Student: A phenylalanine on one of the target's helices faces the binder. What protein is it part of?

Tutor: A tetratricopeptide repeat-containing protein from Allokutzneria, possibly just one domain of it. All structures and binding effects here are computed predictions, not laboratory measurements.

Student: The target reads: MKHSKDLGTHRALPHGTRGLPSGRADITVGRWYLAAAEAHEGTDRGRSLVRAEQAVQSLETALNSLTDADEYELAIVMHGLGRAHRLLGQDEIARHCMEFADRSLHRFGMSVDQAVAAAVDPRAEAVRRHQVSA

And the 76-residue starting minibinder reads: SEARRELIAEIRAFIQKLRRMKRDVDRRRAAEEEEEEEEEEEEEEETEPPLRALARLRASLTRLIRKLMRFLEHLQ

The two are predicted to dock like this:
């Protein structure tokens, strides 16, 4: 049994994701850039675009780190990429990213908000995986 | 497993959609290049020029396709 409930020193890195990147850390950073980009959307288009590109970079990095054990994180990453690409004025790619994410999460009976919450709380994730496999 | 096969199929379908978009972007760039040559003096912009926007979109599609292909390889 190798579930990560054994915490030793494997806890999430506390300082600004400075340690080795993981898919969850890059998702968190990407979502921070999304919030910043959205905050500038109506007031500073230049900054909004820069932050949206940073979000894409972080989320694409997260995508490289995902494995088959991170099935719902793929949907979270795609939803985030959709939001970032919309801010970049790339509505077609944004729509397809969002549709992919929604379809994936619907198979698990989840919304994006529920998936993000589960990613922060692994115990909630484990319960949800049992419900899906039933 | 069936769930894994469904995910693989969905990713492949998504990649095909992105490839179609990329081909469409290439056609739009070619058409815009001809139109821009005729109206270059009027295309002074406050915002990003159309060809530049299309080039950036093409780059985004190329990167996403590459990363999805890599992810797909790990699933198989």
């Amino acid at each position: 049994m190798k579930h990560s409930k054994d915490l030793g020193t494997h806890r999430a890195l506390p300082h600004g994701t400075r340690g080795l990147p993981s898919g969850r850390a890059d998702i968190t950073v990407g979502r921070w850039y999304l919030a910043a980009a959205e905050a500038h959307e109506g007031t500073d288009r230049g900054r909004s675009l820069v932050r949206a590109e940073q979000a894409v970079q972080s989320l694409e990095t997260a995508l490289n780190s995902l494995t088959d054990a991170d099935e719902y994180e793929l949907a979270i990453v795609m939803h985030g990429l959709g939001r970032a690409h919309r801010l970049l004025g790339q509505d077609e790619i944004a729509r397809h990213c969002m549709e992919f994410a929604d379809r994936s999460l619907h198979r698990f009976g989840m919304s994006v908000d529920q998936a993000v919450a589960a990613a922060v709380d692994p115990r909630a994730e484990a319960v949800r995986r049992h419900q899906v496999s039933a | 497993s069936e769930a894994r096969r469904e995910l693989i199929a969905e990713i492949r379908a998504f990649i095909q959609k992105l490839r179609r978009m990329k081909r469409d972007v290439d056609r739009r760039r070619a058409a815009e290049e001809e139109e821009e040559e005729e109206e270059e003096e009027e295309e002074e912009e406050e915002t990003e020029p159309p060809l530049r926007a299309l080039a950036r979109l093409r780059a985004s599609l190329t990167r996403l396709i590459r990363k999805l292909m890599r992810f797909l390889e790990h699933l198989q």

Tutor: That phenylalanine is the target's Phe100, met by Ile11 and Phe14 of the binder's first helix. The second helix lies against target residues including Leu63, Met78 and Ile93. Each round compares a mutation in the binder with the reference, the best design so far.

Student: What does Leu57 to Ala, in the second helix, do?

Tutor: Predicted affinity rises, and this becomes the reference. Leucine rests against the target's Gln90 and Ile93, which alanine only grazes. Meanwhile, binder Leu64 shifts from target Ile93 to Met78. Removing bulk may let the helix settle more comfortably.

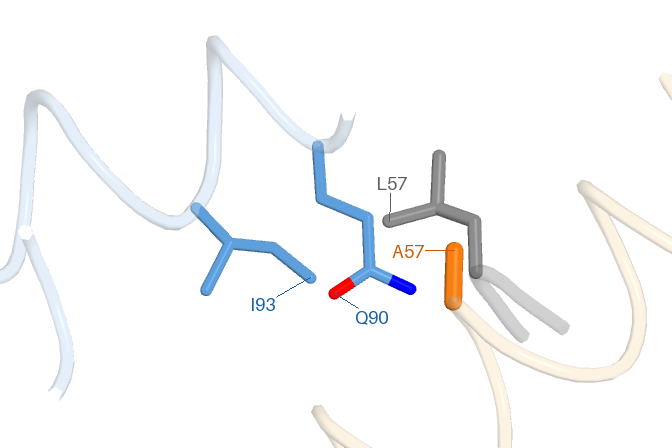
Leu57 to Ala beside Gln90 and Ile93, with the old side chain gray, the new one orange and target residues blue. Dashes in these pictures mark polar contacts in a single prediction; the discussion ignores those that don't recur across predictions.

Student: And Arg28 to Leu, in the first helix?

Tutor: Predicted affinity falls, so arginine stays. It forms a salt bridge with the target's Glu92, whereas leucine finds no lasting partner. Losing that charge pairing is the likely cost.

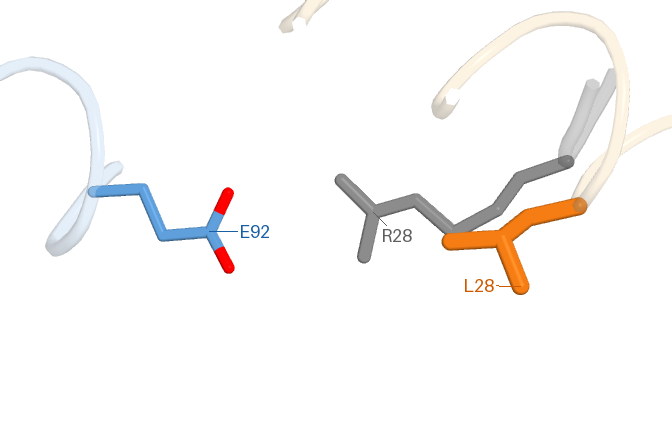
Arg28 to Leu, with target Glu92.

Student: How about Glu10 to Trp?

Tutor: It brings a large fall in predicted affinity and is discarded. Glutamate pairs with the target's Arg103 in the reference. Tryptophan lies against Phe100, Arg103 and Ser104, but its bulky, neutral ring probably suits this positively charged patch poorly.

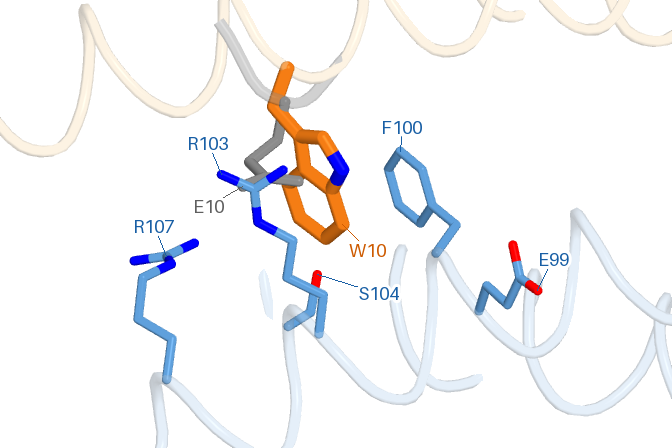
Arg63 aside, Glu10 to Trp is shown with target Phe100, Arg103, Ser104 and Arg107.

Student: What happens with Arg63 to Lys?

Tutor: Predicted affinity holds about steady, and the reference stands. Arginine lies along the target's Glu60 and forms a salt bridge with it, while lysine hardly makes contact. That bridge seems dispensable, at least when a long, positive side chain remains.

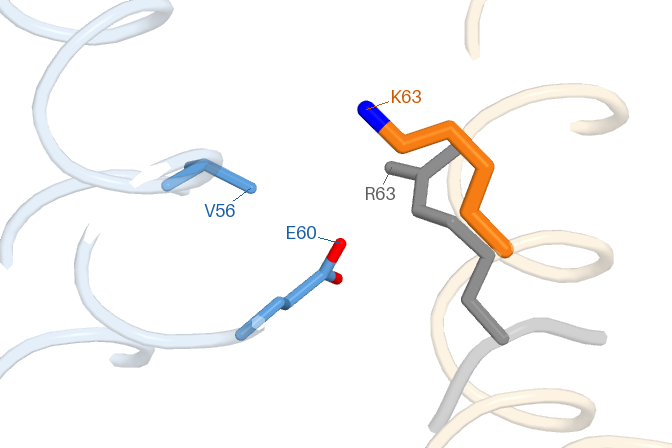
Arg63 to Lys, with target Val56 and Glu60.

Student: Next is Leu7 to Pro, in the first helix.

Tutor: There is little change in predicted affinity, so leucine stays. Both residues touch the target's Glu71, and proline also meets Arg107. Proline usually disturbs helices, but may be tolerated this near the start of one.

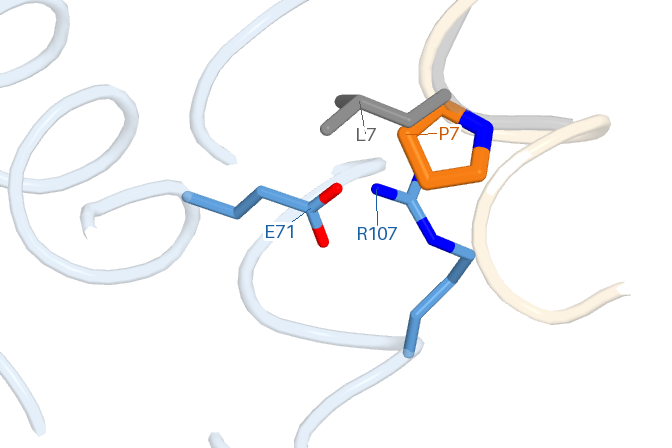
Leu7 to Pro, with target Glu71 and Arg107.

Student: What about Met21 to Phe?

Tutor: Predicted affinity falls, and the mutation is dropped. Methionine fits against the target's Glu92, Ile93 and His96, but phenylalanine keeps only Glu92. A rigid ring presumably cannot follow this surface as a flexible chain does.

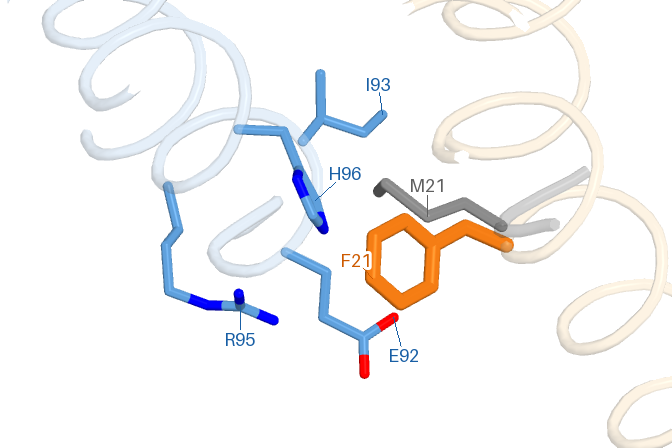
Met21 to Phe, with target Glu92, Ile93 and His96.

Student: And Ile11 to Leu?

Tutor: Predicted affinity rises, giving a new reference that also carries Ala57. Isoleucine contacts the target's Leu74 and Phe100, and leucine only Phe100, so the contacts don't explain the gain. Leucine's greater preference for helices might contribute.

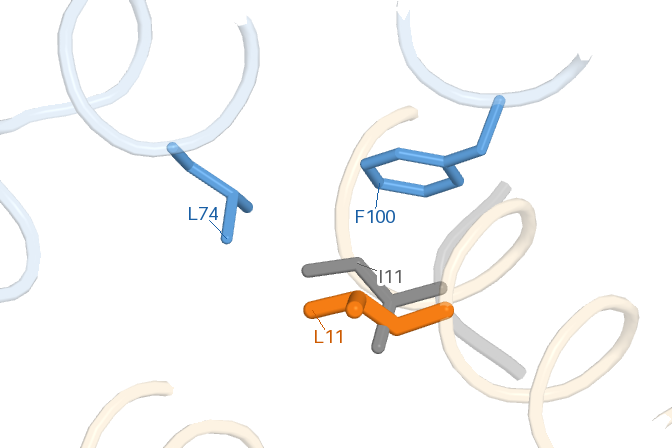
Ile11 to Leu, with target Leu74 and Phe100.

Student: How does Met21 to Asn fare?

Tutor: Up goes predicted affinity, and Asn21 joins the reference. Asparagine only brushes the target's Glu92, Ile93 and His96, where methionine sat snugly. Elsewhere, binder Glu6 and Lys17 gain salt bridges to target Arg107 and Glu99, and binder Leu18 reaches His96, though Leu68 loses target Leu63. Together with the phenylalanine result, this suggests that less bulk here lets the rest of the helix engage.

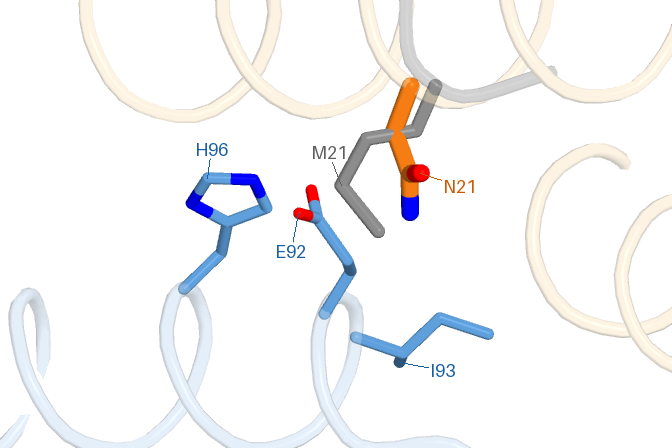
Met21 to Asn, with target Glu92, Ile93 and His96.

Student: What of Glu46 to Asp, in the binder's loop?

Tutor: Predicted affinity is essentially unchanged, so it isn't kept. Glutamate skims the target's Arg45, while aspartate sits against it and adds a hydrogen bond through the backbone. A contact from a presumably mobile loop may be worth little.

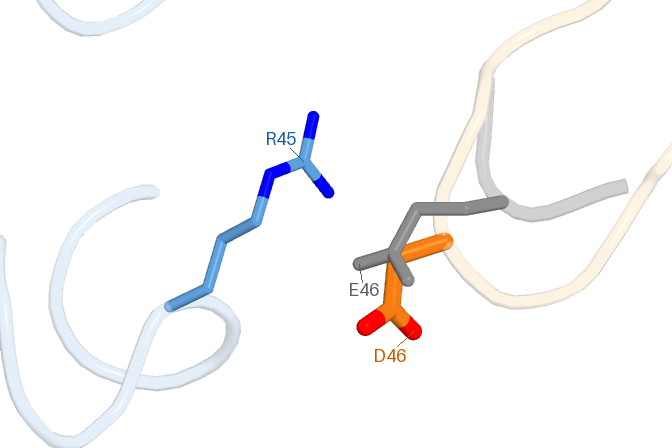
Glu46 to Asp, with target Arg45.

Student: Then Phe14 to Tyr, in the first helix?

Tutor: Predicted affinity falls sharply, and phenylalanine stays. Its ring nestles among the target's Met78, His96, Cys97 and Phe100. The tyrosine variant cannot be placed reliably, so its contacts are unknown. The added hydroxyl plausibly lacks room or a hydrogen-bonding partner in this largely nonpolar pocket.

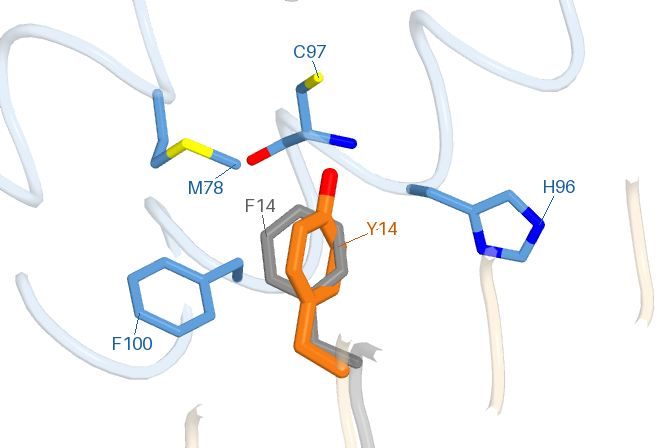
Phe14 to Tyr, with target Met78, His96, Cys97 and Phe100.

Student: What does Ala3 to Arg do?

Tutor: It leaves predicted affinity about level and is set aside. Alanine has no consistent contact. Arginine forms a salt bridge with the target's Glu71 but also approaches the positive Arg107, which loses its bridge to binder Glu6. The gains and losses may cancel.

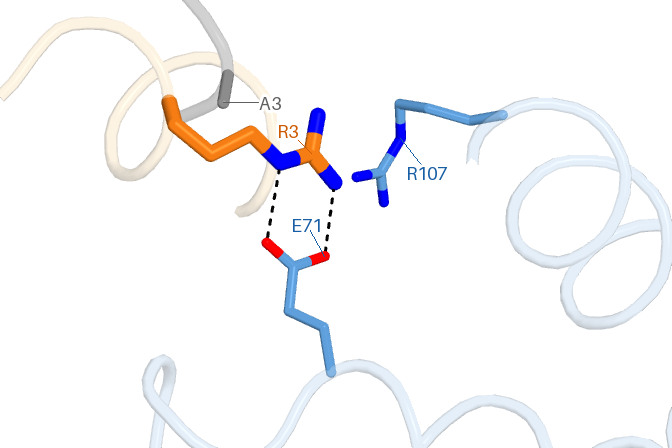
Ala3 to Arg, with target Glu71 and Arg107.

Student: And His74 to Arg, in the second helix?

Tutor: Predicted affinity scarcely moves, so the reference stands. Histidine has no regular partner, while arginine hydrogen-bonds to the backbone of the target's Leu63 and Leu66. Binder Leu64 loses target Met78, among other shifts, which may offset the new bonds.

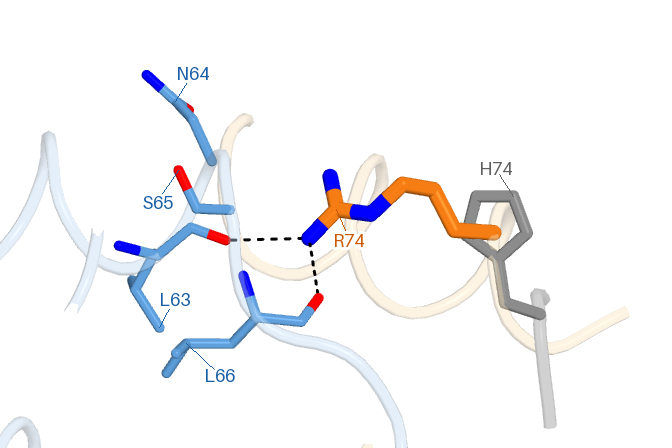
His74 to Arg, with target Leu63, Asn64, Ser65 and Leu66.

Student: How about Lys67 to Leu?

Tutor: Predicted affinity stays much the same, and lysine is retained. Either side chain lies against the target's Glu60, Leu63 and Asn64. That suggests lysine contributes mainly through its hydrocarbon stem, which leucine can replace.

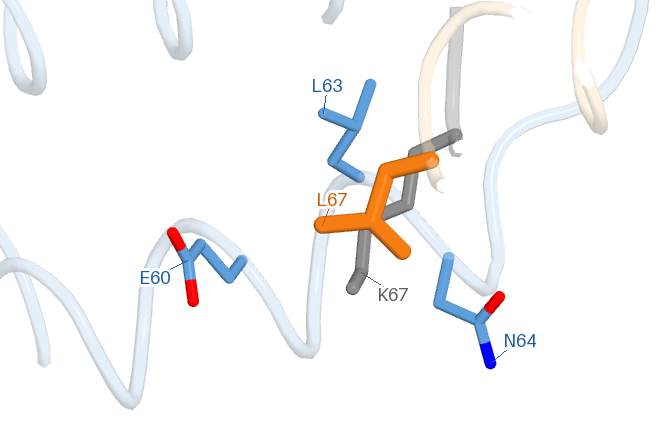
Lys67 to Leu, with target Glu60, Leu63 and Asn64.

Student: What happens with Arg63 to Asn?

Tutor: Predicted affinity falls, so arginine remains. Asparagine gives up the salt bridge and almost all contact with the target's Glu60. Lysine did so too without a penalty, so the bridge alone can't explain it. Positive charge near Glu60, or a side chain better suited to a helix, may be what matters.

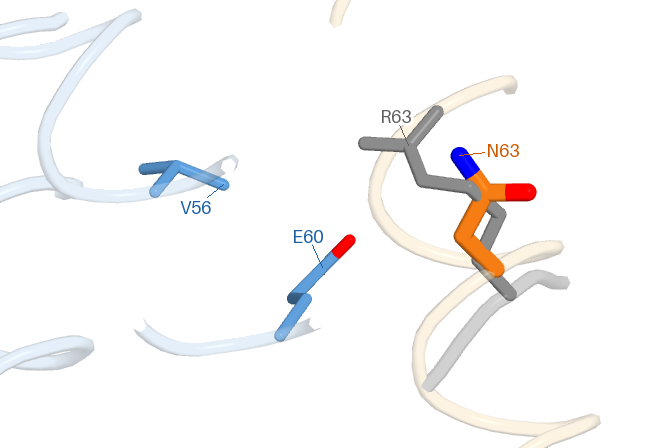
Arg63 to Asn, with target Val56 and Glu60.

Student: And Glu46 to Lys?

Tutor: It makes no real difference to predicted affinity and isn't adopted. The faint contact with the target's Arg45 disappears. Since neither aspartate nor reversed charge matters, this loop position appears peripheral.

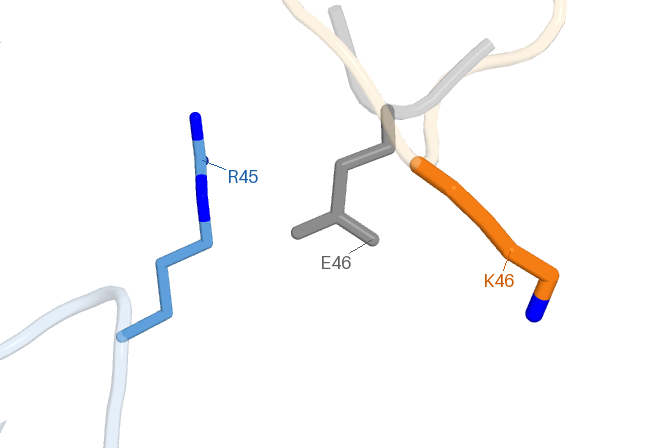
Glu46 to Lys, with target Arg45.

Student: What about Leu64 to Gln, in the second helix?

Tutor: Predicted affinity falls steeply, and leucine is kept. It presses against the target's Met78, whereas no trustworthy binding arrangement emerges with glutamine. Burying a polar amide against this greasy surface is probably costly.

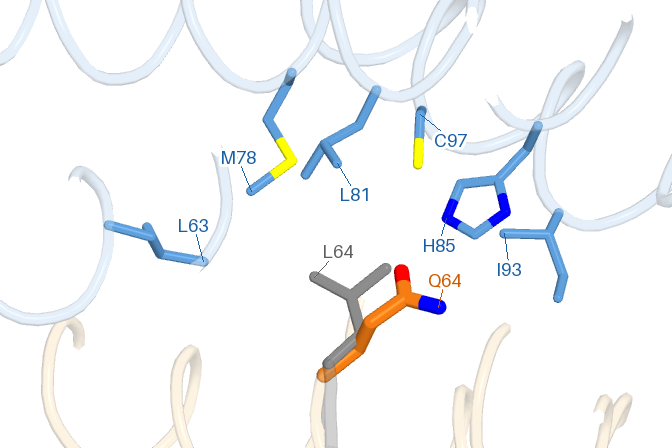
Leu64 to Gln, laid onto the earlier design's pose, with target Met78, Leu81, Ile93 and Cys97.

Student: Which design is best overall?

Tutor: The one combining Ile11 to Leu, Met21 to Asn and Leu57 to Ala. Its predicted affinity is far above the starting design's, and its interface is modelled with confidence.

Its sequence is: SEARRELIAELRAFIQKLRRNKRDVDRRRAAEEEEEEEEEEEEEEETEPPLRALARARASLTRLIRKLMRFLEHLQ

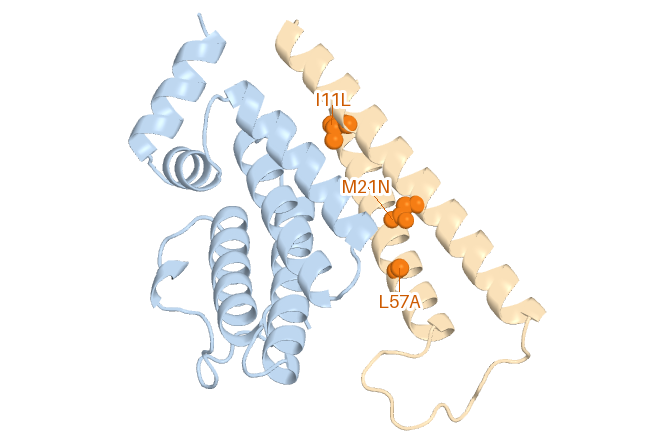
The final complex, with the target pale blue, the binder pale orange and side chains that differ from the start as orange spheres.

Student: So what does this target want from a binder?

Tutor: The predictions favor a nonpolar core, with binder Phe14 among the target's Met78, His96, Cys97 and Phe100, Leu64 against Met78, and Leu11 against Phe100. Binder Leu61, Leu68 and Phe71 extend that surface, though their importance is untested. Near target Ile93, smaller side chains are favored at binder positions 21 and 57.

Around the core, they favor a long, positive residue at binder position 63, facing target Glu60. Binder Glu10 and Arg28 also fare better than the hydrophobic replacements tried, although their salt bridges don't persist in the final model. Avoid polar groups at positions 14 and 64 and bulky rings at 10 and 21, and expect little from extra polar contacts at 3, 46 or 74.